# Designing a helical minibinder against NusG

How can a small helical protein grip a surface that is partly oily and partly polar? The site on NusG, a transcription termination/antitermination protein from Thermoanaerobacter, presents hydrophobic side chains on strands and loops, alongside charged groups and exposed backbone. A binder has to cover the nonpolar patches without leaving polar groups stranded.

The target sequence is: MQKPLWYAIQTLQNYEEKVREKIEMLVKNNNNYQGVIFQIEVPAEEKTIIKNGSKKVKTQKLIPGYVFIKMVMTPEIQQAIRKIHGVKNFVGTDGIPVPISSSEIRRLGIKDIFPLFNENETVIVTQGPFEKFIGTVKGVDPEKQKVKVELQIFGRNVTIDFGVEQIEKLE

The 63-residue starting binder is: GTREKVRQLQELLKIFAAAIDMAKNAGDHDSEANLRNYAAEFQADLDMYEALLRFEIRHGIPH

Folding the sequences together gives this model.
Amino acid sequence: MQKPLWYAIQTLQNYEEKVREKIEMLVKNNNNYQGVIFQIEVPAEEKTIIKNGSKKVKTQKLIPGYVFIKMVMTPEIQQAIRKIHGVKNFVGTDGIPVPISSSEIRRLGIKDIFPLFNENETVIVTQGPFEKFIGTVKGVDPEKQKVKVELQIFGRNVTIDFGVEQIEKLE
Amino acid sequence: GTREKVRQLQELLKIFAAAIDMAKNAGDHDSEANLRNYAAEFQADLDMYEALLRFEIRHGIPH
């Protein structure tokens, strides 16, 4: 299975949600895309503001003009996305989409709800008592969302099960 | 030195104790047992380095 990676799509301003909806429709209408697109994010928060003395709820986009997608990049899906009205381009070099690192996605405040880990990948613990420890993936249980990570502590190999939410890849 | 190794092992065992409590509270008995086994190994190391530190202090050896 090809590994999904994060990509950014540049959109026309105020088209971010429309683009997300169209991509979701591509997946819904074509089974060939269901194993290719994993997560679509338009980062936003709701704010309560006071206007003319009354409370209003306003959705404010945290990163306007962008849609972030975790996907397996194929020529077919790339072309399909580029045809969507409101899509300017994939963020990348010379028109070639460039994946966004896990650390950059985290700094952008985007939560990865489908993290994939492979054996022998280097990870860092981000939550819990072993926070900041660095280790190597030795096994993955996708059903339980657990990852066996081997840490080196005082010259010993210590293998501990972590939840996928407690670790991230070092790139 | 020996004193720094004692300090590092003491801090490590605090980390294991917190991890054991979290596994126990989550009902994750396999993780709890695994963590307790590693903690016992590092406790044995700490006991040894504490004995070495006392020997070094008693005999005026840099530690």

Nothing here is measured: every structure is predicted, and every statement about binding is inferred from those predictions.

Residues numbered above 100 belong to the target, while lower numbers, and all mutations, belong to the binder. At the start, helix 1 lies against P129, F130, F133, I153 and F154, and helix 2 runs along the stretch from R156 to I160. Each mutant is built from and compared with the current lead, initially the starting design.

## 1. What happens with K5→Q, A18→R, L35→E and F42→M?

Predicted affinity is far lower, and the mutant cannot be placed reliably on the target. In the current lead, K5 has no steady partner, A18 touches P129, L35 rests against F130 and I160, and F42 reaches I153, F154, R156 and V158. Putting charges beside nonpolar residues and removing a well-connected ring are both plausible costs, but their shares are unknown.

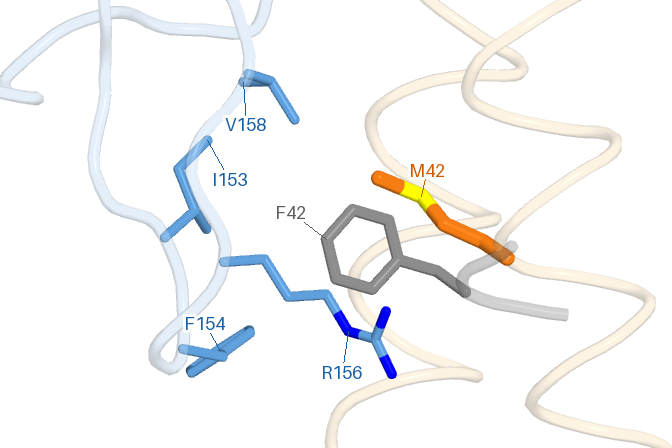
F42→M beside I153, F154, R156 and V158, with the old side chain gray, the new one orange and target residues blue. These views use one predicted model apiece and draw its polar contacts as dashes; the description keeps to bonds found in a majority of the models.

## 2. How do L12→F, A18→S, L35→A and F42→M fare?

They are predicted to weaken binding greatly, leaving no trustworthy bound arrangement. No charge is added here. However, alanine may be too short to reach F130 and I160 as L35 does, methionine lacks the flat face of F42, and a ring at position 12 may crowd I153. Serine also brings a hydroxyl toward P129.

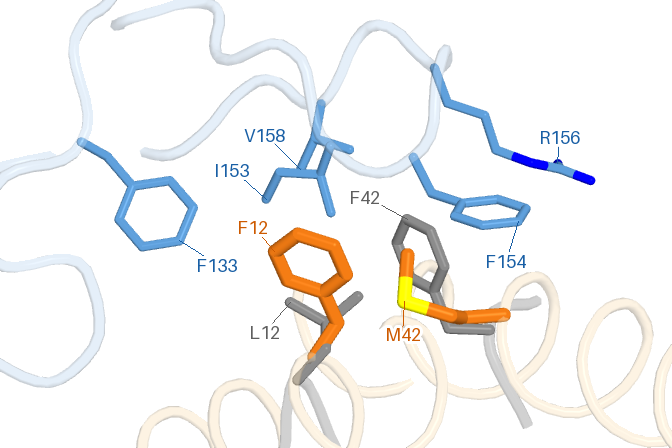
F42→M and L12→F with F133, I153, F154, R156 and V158.

## 3. What comes of K24→R and S31→Q?

The modelled interaction gets stronger, and this mutant becomes the current lead. On helix 2, S31 only grazes D161, whereas the longer glutamine lies against it and hydrogen-bonds to its backbone. That bond is the likeliest explanation, although K24→R, away from the interface, could contribute. The gain comes despite the loss of a salt bridge between the binder's D28 and K146.

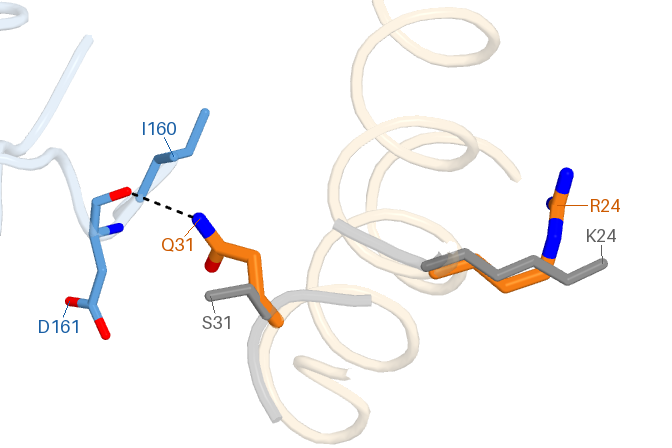
S31→Q and K24→R, with I160 and D161 drawn.

## 4. What do L9→F and Q31→F do?

The pair is predicted to diminish binding sharply. F9 still meets F154, as leucine does. F31, whose side chain cannot form that hydrogen bond, leaves D161 for I160, while L35 loses its own contact with I160. The ring may be displacing a useful neighbour, and a new contact between E41 and R156 does not compensate.

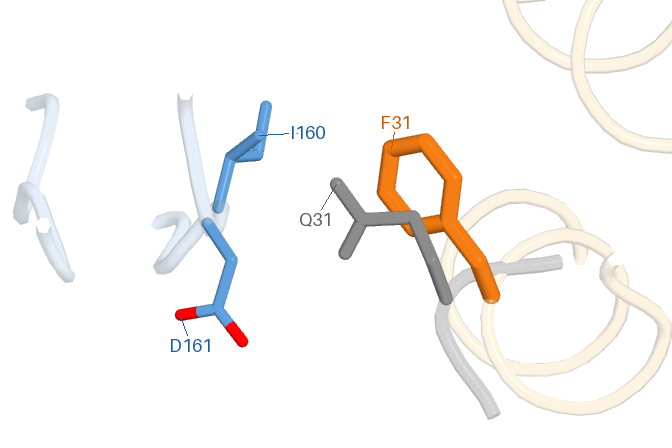
Q31→F beside I160 and D161.

## 5. And Q8→K, L9→I, A19→W and N34→T?

Predicted affinity falls a long way, and the binder's position becomes uncertain. In the current lead, Q8 and L9 touch F154, A19 sits against P129 and F130, and N34 hydrogen-bonds to the backbone of T159. Tryptophan probably needs more room than alanine's niche offers, and threonine may not reach the strand.

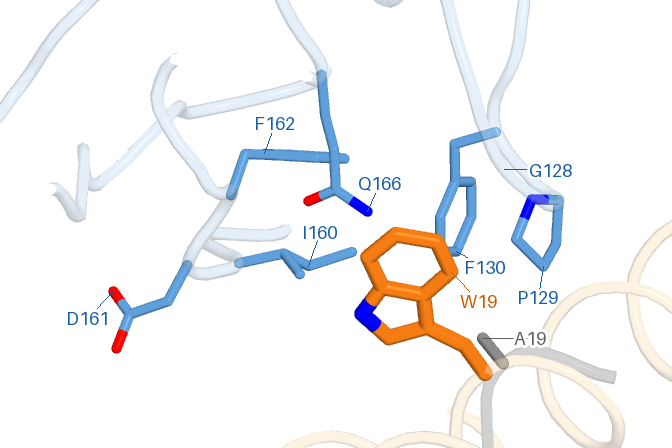
A19→W among target residues including P129, F130, I160 and F162.

## 6. Where do F16→K and A19→L lead?

The modelled interaction gets much weaker, with no dependable docking. Both original helix 1 residues contact F130. Lysine replaces an aromatic partner with a charge, and leucine adds bulk near P129. Enlarging A19 again accompanies a large loss, which suggests a tight space, although neither mutant tests that position alone.

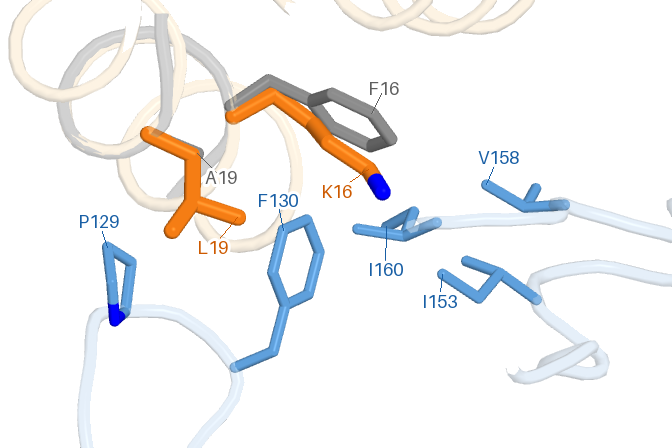
A19→L and F16→K laid onto the earlier design's pose, with P129, F130, I153, V158 and I160.

## 7. What follows from D28→V and Q31→Y?

These mutations are predicted to weaken binding severely, and no convincing complex emerges. D28, in the loop between the helices, only brushes K146 in the current lead, so valine removes little direct contact. Tyrosine replaces the amide that bonds to D161. As with phenylalanine, a bulky ring may be a poor substitute there.

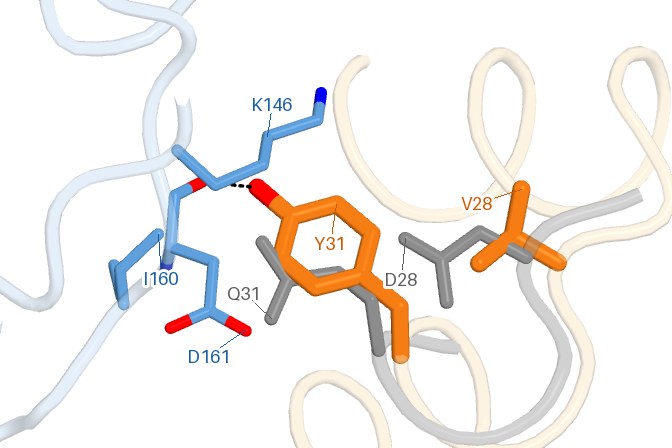
Q31→Y and D28→V with K146, I160 and D161.

## 8. How does the binder respond to Q8→M, I15→S, F16→H and D45→N?

Predicted affinity is much lower, and the binding geometry is unresolved. Serine is probably too small and polar to cover P129, F130 and F133 as I15 does, and histidine offers F130 a more polar ring. Neutral asparagine cannot keep the salt bridge from D45 to R156. Methionine's effect on the Q8 contact with F154 is unknown.

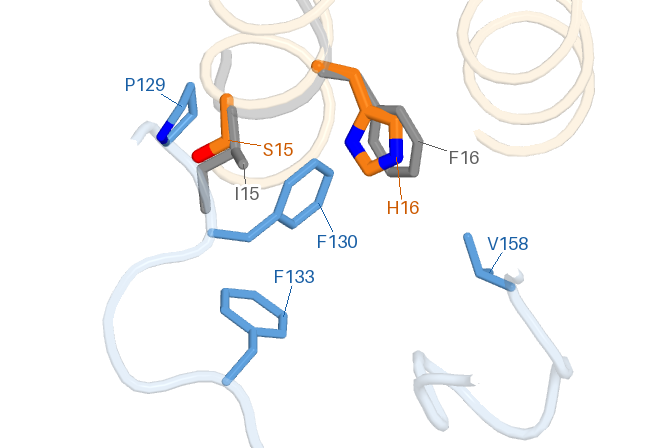
I15→S and F16→H laid onto the earlier design's pose, with P129, F130, F133 and V158.

## 9. What about I15→P and D45→E?

The modelled interaction weakens greatly, and the mutant finds no clear seat on the target. Proline lacks the backbone NH that a helix needs, so it may distort helix 1 just where I15 meets P129, F130 and F133. Glutamate keeps the charge that pairs with R156 and looks the milder change, though it is not tested separately.

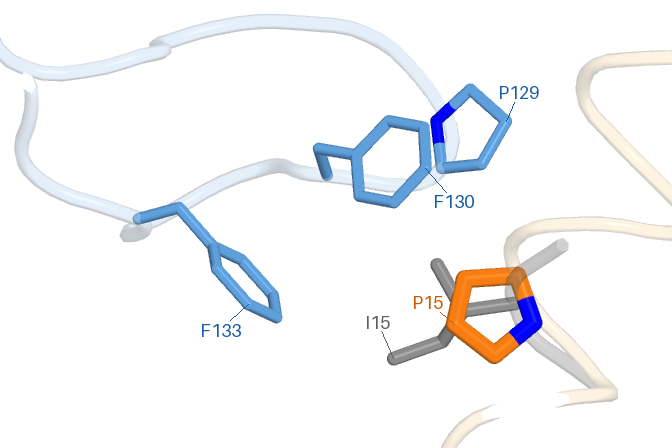
I15→P beside P129, F130 and F133.

## 10. What is the effect of A17→K and E56→Q?

Together they are predicted to boost binding, and both pass into the current lead. Neither position has a steady target contact before or after, so their contacts do not explain the gain. Both changes make the binder more positive, which might matter indirectly. In this design's model, D28 pairs with K146 again and E41 forms a salt bridge with R156.

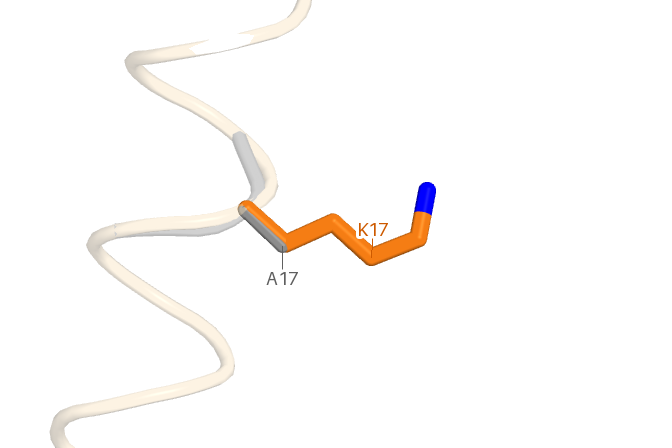
A17→K, with no target residue close enough to be drawn.

## 11. How do L9→Y and L12→K play out?

Predicted affinity drops steeply. Y9 keeps the contact with F154. K12 meets I153 and F154, as L12 does in the current lead, and adds F133, while F16 gains I153 and V158. More contact need not help: holding lysine's charge among hydrophobic groups probably costs hydration. The ring at position 9 may also contribute.

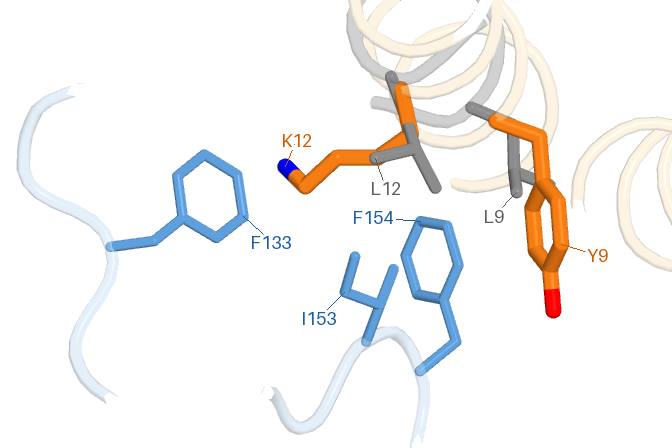
L12→K and L9→Y with F133, I153 and F154.

## 12. What results from D28→S and L35→D?

The combination is predicted to diminish binding greatly. Serine gives up the salt bridge to K146, while aspartate leaves F130 and only skims I160. Since the third mutant improves despite losing that bridge, suspicion falls mainly on position 35. Glutamate, alanine and aspartate there all accompany large losses, consistent with a need for hydrophobic bulk.

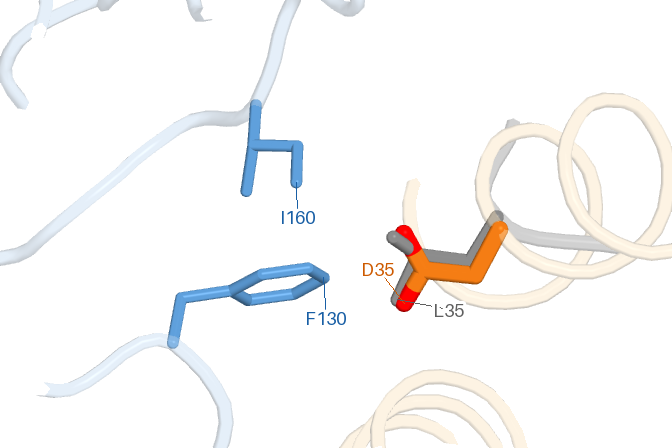
L35→D beside F130 and I160.

## 13. What happens with D28→Y, N34→S, E41→D and F42→M?

The modelled interaction gets weaker. Y28 and D41 lose the salt bridges to K146 and R156, and the shorter S34 loses the hydrogen bond to T159. M42 retains only I153, suggesting that methionine covers this patch less well than a ring. Helix 1 also rearranges its contacts: Q8 leaves F154, while K5 gains F154, L12 gains F133 and F16 gains I153.

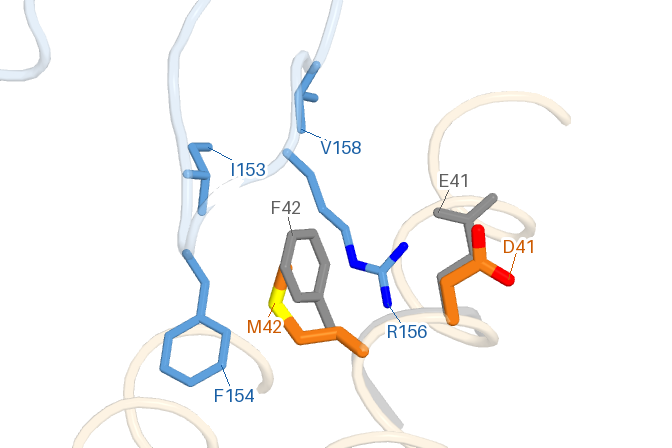
F42→M and E41→D with I153, F154, R156 and V158.

## 14. How do Q8→K, F16→L, A18→V and D28→Y fare?

Predicted affinity is lower. K8, L16 and V18 keep their predecessors' partners, F154, F130 and P129 respectively, while Y28 trades the K146 salt bridge for a glancing touch. That loss may matter, as may the smaller surface of leucine against F130, but the contacts single out no cause.

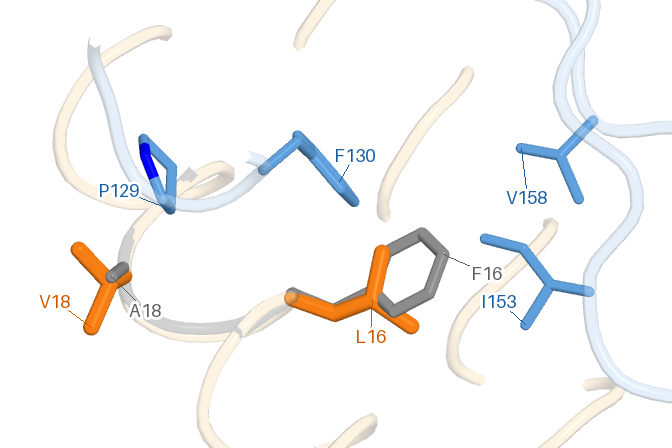
F16→L and A18→V with P129, F130, I153 and V158.

## 15. What do H29→K and N37→D do?

Predicted binding is essentially unchanged, and the current lead stays. Both positions lie on helix 2 without steady target contacts, before or after. Charged side chains are probably tolerated here because they remain in water.

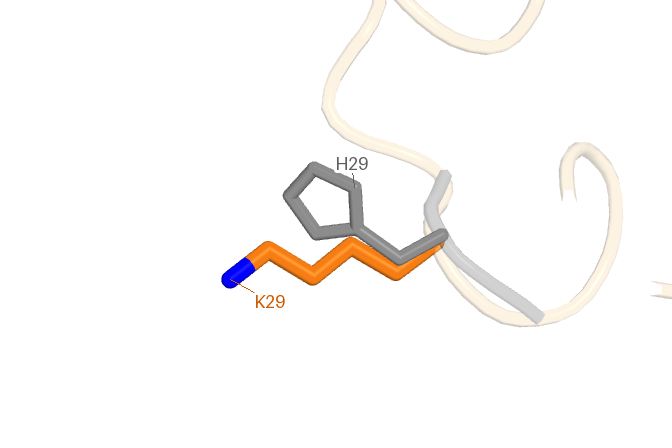
H29→K, with no target residue near enough to be drawn.

## 16. What comes of R36→K, N37→D, E41→L and E50→Q?

This set is predicted to strengthen binding, and it becomes the current lead. Positions 36, 37 and 50 have no steady target contact in either form. L41 gives up glutamate's salt bridge and only grazes R156, and L12 loses F154, so the contacts do not explain the gain. Leucine favors helices, and D45 still pairs with R156, which may make the lost bridge affordable.

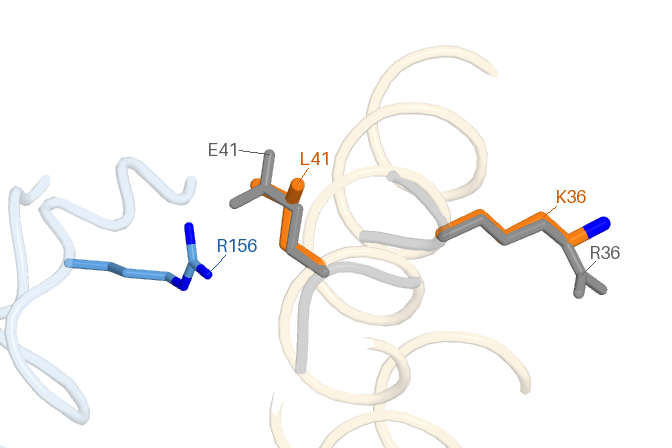
E41→L and R36→K, with R156 drawn.

## What does this target want from a binder?

The last mutant is the best overall, with a confidently modelled interface and predicted affinity far above the start. It carries A17→K, K24→R, S31→Q, R36→K, N37→D, E41→L, E50→Q and E56→Q.

Its sequence is: GTREKVRQLQELLKIFKAAIDMARNAGDHDQEANLKDYAALFQADLDMYQALLRFQIRHGIPH

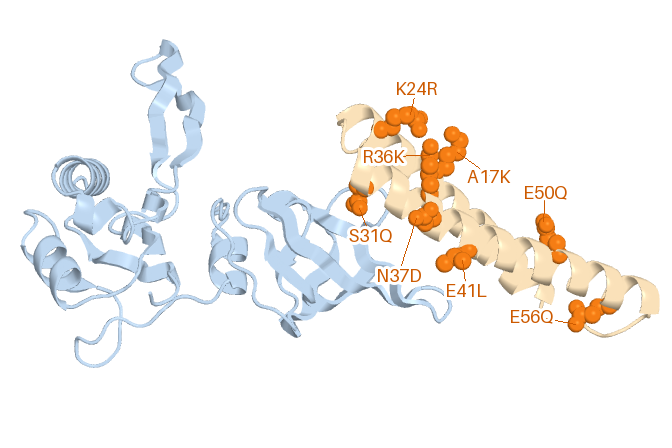
The final complex, with the target pale blue, the binder pale orange and side chains that differ from the start as orange spheres.

Because the mutations come in groups, preferences at single positions remain inferences. The predictions favor keeping the hydrophobic face intact. On helix 1, that means L9 and L12 against F154 and I153, with I15, F16 and M22 around the P129, F130 and F133 patch, and small alanines at 18 and 19. On helix 2, it means leucine at 35 against F130 and I160, and an aromatic ring at 42 spanning I153, F154, R156 and V158.

Beside that face, they favor polar side chains that reach their partners: Q31 to the backbone of D161, N34 and Y38 to the backbone of T159, and acidic D45 to R156. The salt bridges from positions 28 and 41 appear dispensable.

The predictions disfavor charge at 12, 16 or 35, bulk at 19, rings at 9 or 31, methionine at 42, and serine or proline at 15. They leave the most room for change at positions with little or no target contact.